Q: The site on the bacterial FAD assembly factor SdhE mixes acidic and basic side chains with aromatic and aliphatic ones. How can an antibody cover the greasy parts while giving the charges suitable partners?

The target sequence is: MKINKKQMLRKLFWDRNIDTGYMLSLLEGKPELIPGDKIDLYRRFLNSCDWYTLLNLFSVDILKDEILDEKVISRLFPKELREKYRYAKKILSE

The starting antibody Fv is: VH: EVQLVESGPALVKPTQTLTLTCSFSGFSLDTSDIGISWIRQPPGKALEWLALITHIISEDYITYSSSLKTRLTISKDTSKSQVVLTMTNMDPVDTATYYCARQPLFSLGFHRDLDLWGRGTLVTVSS VL: QPVLTQPPSASGTPGQRVTISCSGSSSNLFDDSVSWYQQVPGTAPKLLIYGDSRRASGVPDRFSGSKSATSASLAISGLQSEDEADYYCAAPDYVEDQPWVFGGGTKLTVL

A: Each mutant is compared with the current lead, initially this Fv. All structures and binding outcomes here are computer predictions, not measurements. HC and LC mark the antibody's heavy and light chains, each numbered sequentially, and unprefixed residues belong to SdhE.

Q: What happens with HC I to D at position 56, I to N at 57 and S to E at 107?

A: This mutant is expected to reduce affinity. In the lead, the CDR-H2 isoleucines cover N47, L81 and the stretch from S48 to D50, while HC S107 makes a backbone hydrogen bond with R44. The mutant has no reliable pose, so lost nonpolar cover is only a plausible cause.

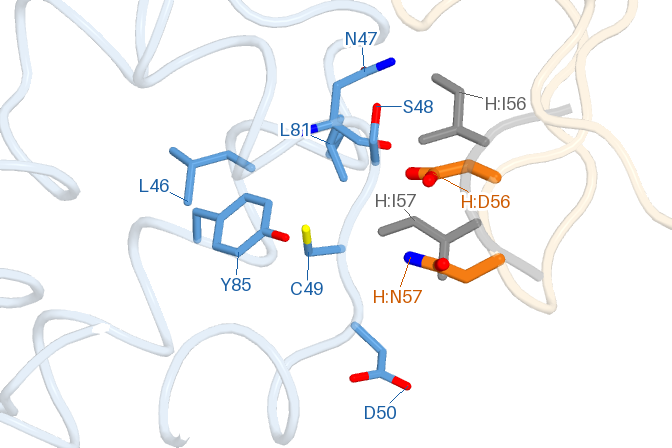
HC I to D at 56 and I to N at 57 near N47, D50 and L81, with old side chains gray, new ones orange and target residues blue. Each close-up shows one of several predicted models, with close polar atoms joined by dashes; the description keeps to bonds found in a majority of the models.

Q: And HC I to A at position 57 with G to N at 109?

A: Expected affinity is about the same, so the lead stays. HC A57 trades the isoleucine's packing for a backbone-to-backbone hydrogen bond with N47. In CDR-H3, HC N109 only grazes D37, D40 and R43, much as glycine grazes D40.

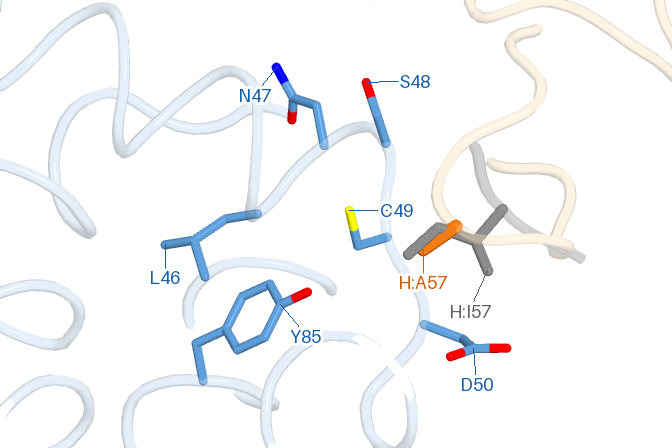
HC I to A at 57, beside N47, S48, C49 and D50.

Q: What about HC D to Y at position 33 with LC D to S at 32?

A: Reduced affinity is expected. HC D33 only brushes N47 and S48 in the lead, but LC D32 forms a salt bridge with R43 that serine cannot reproduce. That loss may matter, though the mutant's placement is too uncertain to say.

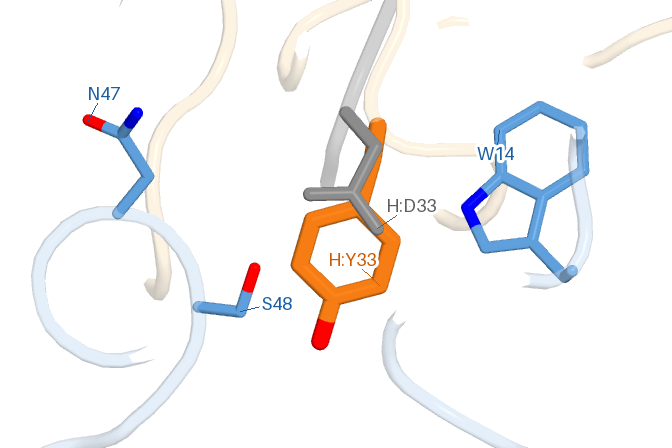
HC D to Y at 33, near W14, N47 and S48.

Q: How does HC G to K at position 109 fare with LC P to I at 99?

A: The pair is expected to leave affinity essentially unchanged and is not kept. The lysine finds no lasting partner, and LC I99 rests on F77 as proline does. Some packing on N47, E80 and D40 disappears elsewhere, at no evident cost.

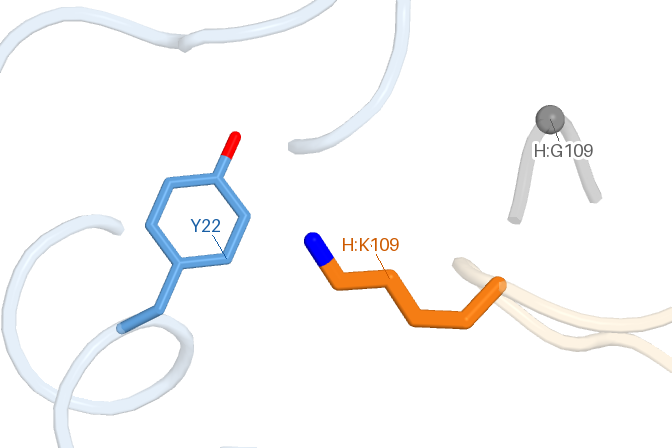
HC G to K at 109 near Y22, with the old binder overlaid on the new pose.

Q: And HC F to Y at position 106 with L to F at 108?

A: No real shift in affinity is expected, and the lead stands. HC Y106 keeps R44 and N47, adding a backbone hydrogen bond with R44 but leaving S48. Where leucine skims the surface, HC F108 packs against F13, Y22, M23, L26, D37 and L41, while HC F110 loses D40. The contacts do not explain why that broader cover brings no gain.

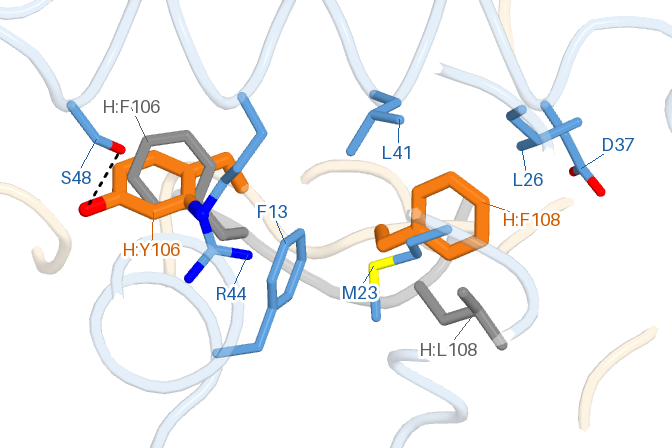
HC L to F at 108 and F to Y at 106, with F13, M23, L26, L41 and R44.

Q: What of HC S to T at position 107 with LC D to A at 97?

A: These are expected to lower affinity. In CDR-L3, LC D97 packs on F77 and K79, hydrogen-bonds to the K79 backbone and pairs with R82. Alanine lacks the carboxylate for those polar links. With no trustworthy pose, the threonine cannot be excluded as a cause.

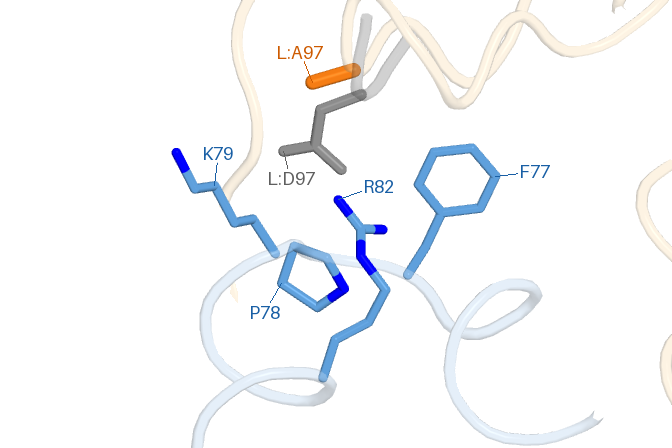
LC D to A at 97 near F77, K79 and R82, with the mutant overlaid on the earlier design's pose.

Q: And LC D to L at position 97 with Q to E at 98?

A: Affinity is expected to fall. Leucine resembles aspartate in shape but cannot form the R82 salt bridge. A new acid next door, where glutamine only skirts F77, apparently does not compensate, although the pose is again unresolved.

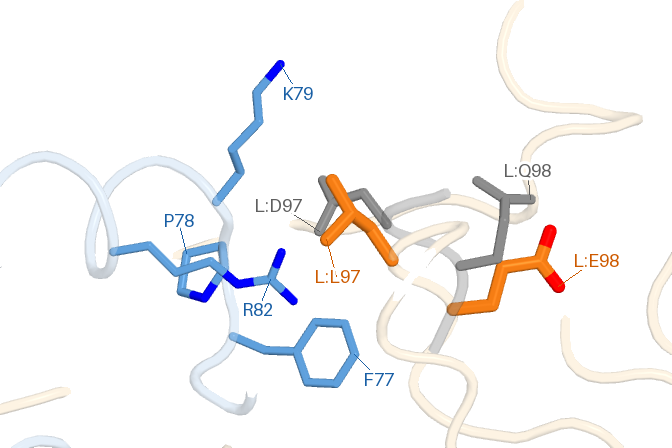
LC D to L at 97 and Q to E at 98, near F77, K79 and R82.

Q: What does HC P to L at position 104 do alone?

A: It is expected to enhance affinity, and this mutant becomes the current lead. Proline has no stable contact, leucine just reaches R16, and HC F110 leaves D40. Those contacts hardly explain the gain. Removing proline's backbone constraint may let CDR-H3 settle differently.

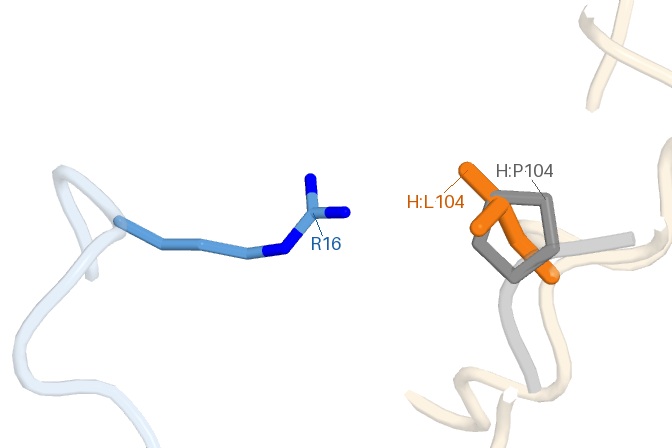
HC P to L at 104, near R16.

Q: What about HC L to G at position 105 with S to G at 107?

A: Enhanced affinity is expected, and both carry forward. The old residues only brush N47 and R44. Now the HC G105 backbone hydrogen-bonds with R16, and HC G107 lies lightly against F13, D40 and R44. HC F110 gains R16, HC F106 stops packing on R44, and HC D33 shifts from R44 and S48 to N47. Glycine's small size and flexibility may let the backbone approach more closely.

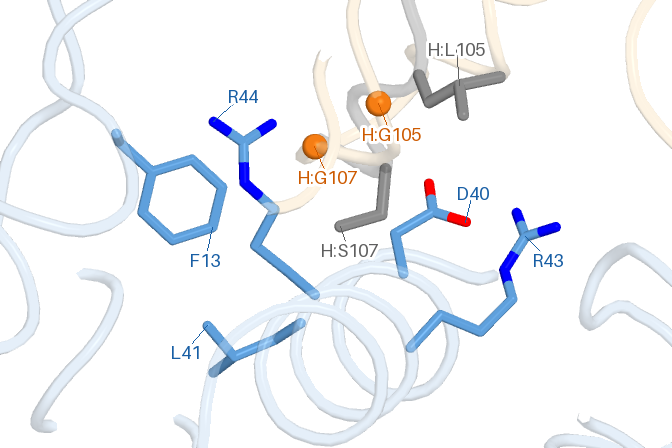
HC S to G at 107 and L to G at 105, with F13, D40, R43 and R44.

Q: And HC G to F at position 107 with LC D to W at 97?

A: This mutant is expected to reduce affinity sharply, and it has no dependable pose. One ring replaces a glycine near F13, D40 and R44, and the other removes the acid linking K79 and R82. Crowding, lost polar bonds or both could be responsible.

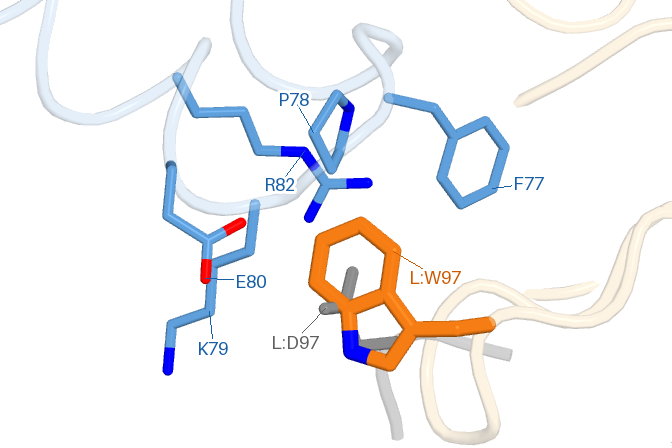
LC D to W at 97, beside F77, K79, E80 and R82.

Q: How about HC I to V at position 34 with T to R at 54?

A: Together they are expected to enhance affinity and give a new lead. Valine keeps isoleucine's contact with W14. Threonine has no steady partner, whereas the longer HC R54 hydrogen-bonds to the F77 backbone. That bond may outweigh the packing lost on N47 and Y22, but neither mutation is tested alone.

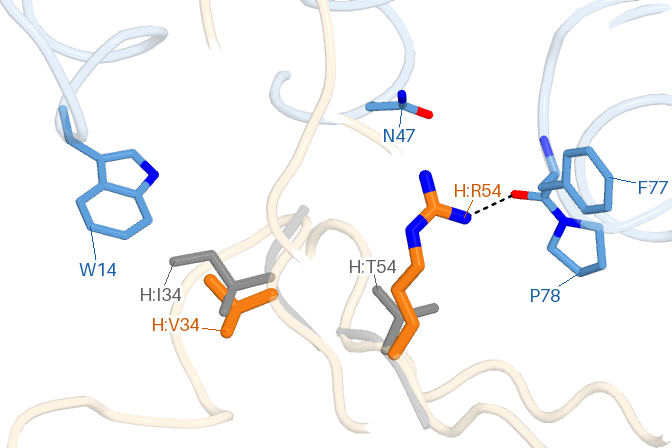
HC I to V at 34 and T to R at 54, with W14, N47, F77 and P78.

Q: What follows from HC R to F at position 112?

A: Expected affinity holds about level, so the lead is unchanged. Arginine makes no consistent contact, while phenylalanine packs on F77 and HC H111 picks up R43. Pairing aromatic rings is chemically reasonable, but appears insufficient here.

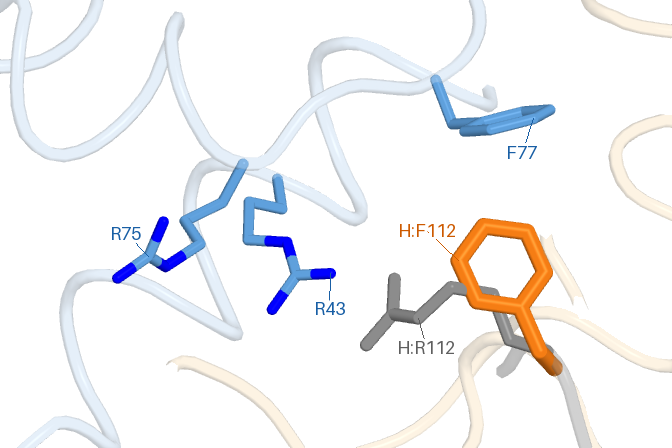
HC R to F at 112, near R43, R75 and F77.

Q: And HC I to F at position 56?

A: That is expected to reduce affinity. The ring covers N47 and L81 as isoleucine does, but its neighbors shift. HC S32 loses its hydrogen bond to the N47 backbone, HC I57 leaves N47 and HC Y61 leaves E80. Although HC R54 and HC F106 gain N47, the bulkier side chain seems to fit less well.

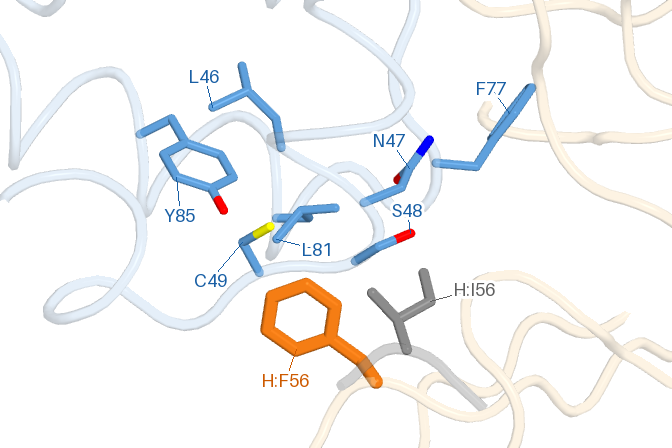
HC I to F at 56, with N47, S48, F77 and L81.

Q: What about HC L to F at position 108 and R to F at 112, with LC S to Y at 33?

A: The trio is expected to enhance affinity and becomes the current lead. HC F108 extends leucine's M23 contact to F13, I18, L26, D37 and L41, and its backbone hydrogen-bonds with D40. HC F112 meets F77. Where serine has no steady contact, LC Y33 packs on D40 and hydrogen-bonds to it. The backbones of HC G105 and HC G107 also gain bonds to R16. Since each phenylalanine appears earlier without a gain, the tyrosine or the combination may be what counts.

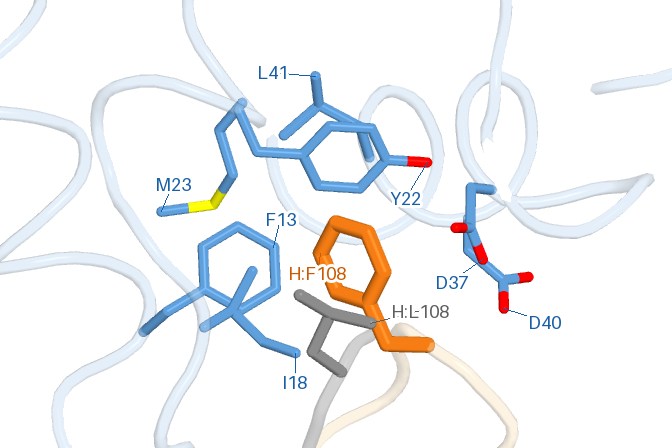
HC L to F at 108, among F13, I18, M23, D40 and L41.

Q: And HC G to K at position 105 with G to D at 107?

A: A drop in affinity is expected, so the glycines stay. Both backbone hydrogen bonds with R16 vanish. HC D107 merely packs on R16, and HC K105 brings positive charge against R44, which probably repels it. CDR-H1 also loses packing on W14, N47 and S48, and new contacts with N47 and L81 elsewhere seem not to compensate.

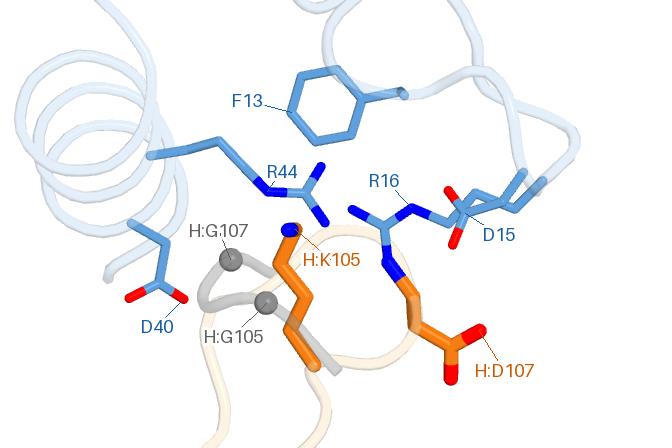
HC G to K at 105 and G to D at 107, near R16, D40 and R44.

Q: Which design comes out best overall?

A: The current lead, which is expected to enhance affinity greatly over the start and has a confidently modelled interface. It carries HC V34, R54, L104, G105, G107, F108 and F112, plus LC Y33.

Its sequence is: VH: EVQLVESGPALVKPTQTLTLTCSFSGFSLDTSDVGISWIRQPPGKALEWLALIRHIISEDYITYSSSLKTRLTISKDTSKSQVVLTMTNMDPVDTATYYCARQLGFGFGFHFDLDLWGRGTLVTVSS VL: QPVLTQPPSASGTPGQRVTISCSGSSSNLFDDYVSWYQQVPGTAPKLLIYGDSRRASGVPDRFSGSKSATSASLAISGLQSEDEADYYCAAPDYVEDQPWVFGGGTKLTVL

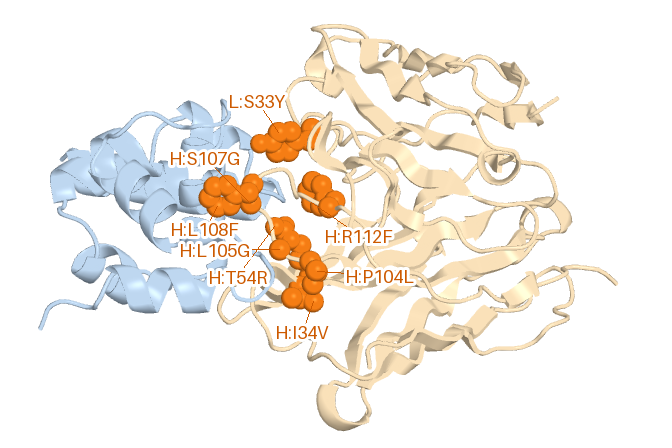
The final complex, with SdhE pale blue, the antibody pale orange and side chains that differ from the start as orange spheres.

Q: What does this target want from a binder?

A: The predictions favor a CDR-H3 with leucine at HC 104 beside W14 and D15, glycines at HC 105 and 107 presenting backbone to R16, and phenylalanine at HC 108 on the patch around F13, M23 and L41. They also favor isoleucine at HC 56 against N47 and L81, arginine at HC 54 and phenylalanine at HC 112 around F77, and tyrosine at LC 33 on D40. Acids at LC 32, LC 97 and HC 59 pair with R43, R82 and K84. Much of this support comes from combined mutations. The changes to avoid are losing either LC acid, putting a ring at HC 56, and adding bulk or charge at the two glycines.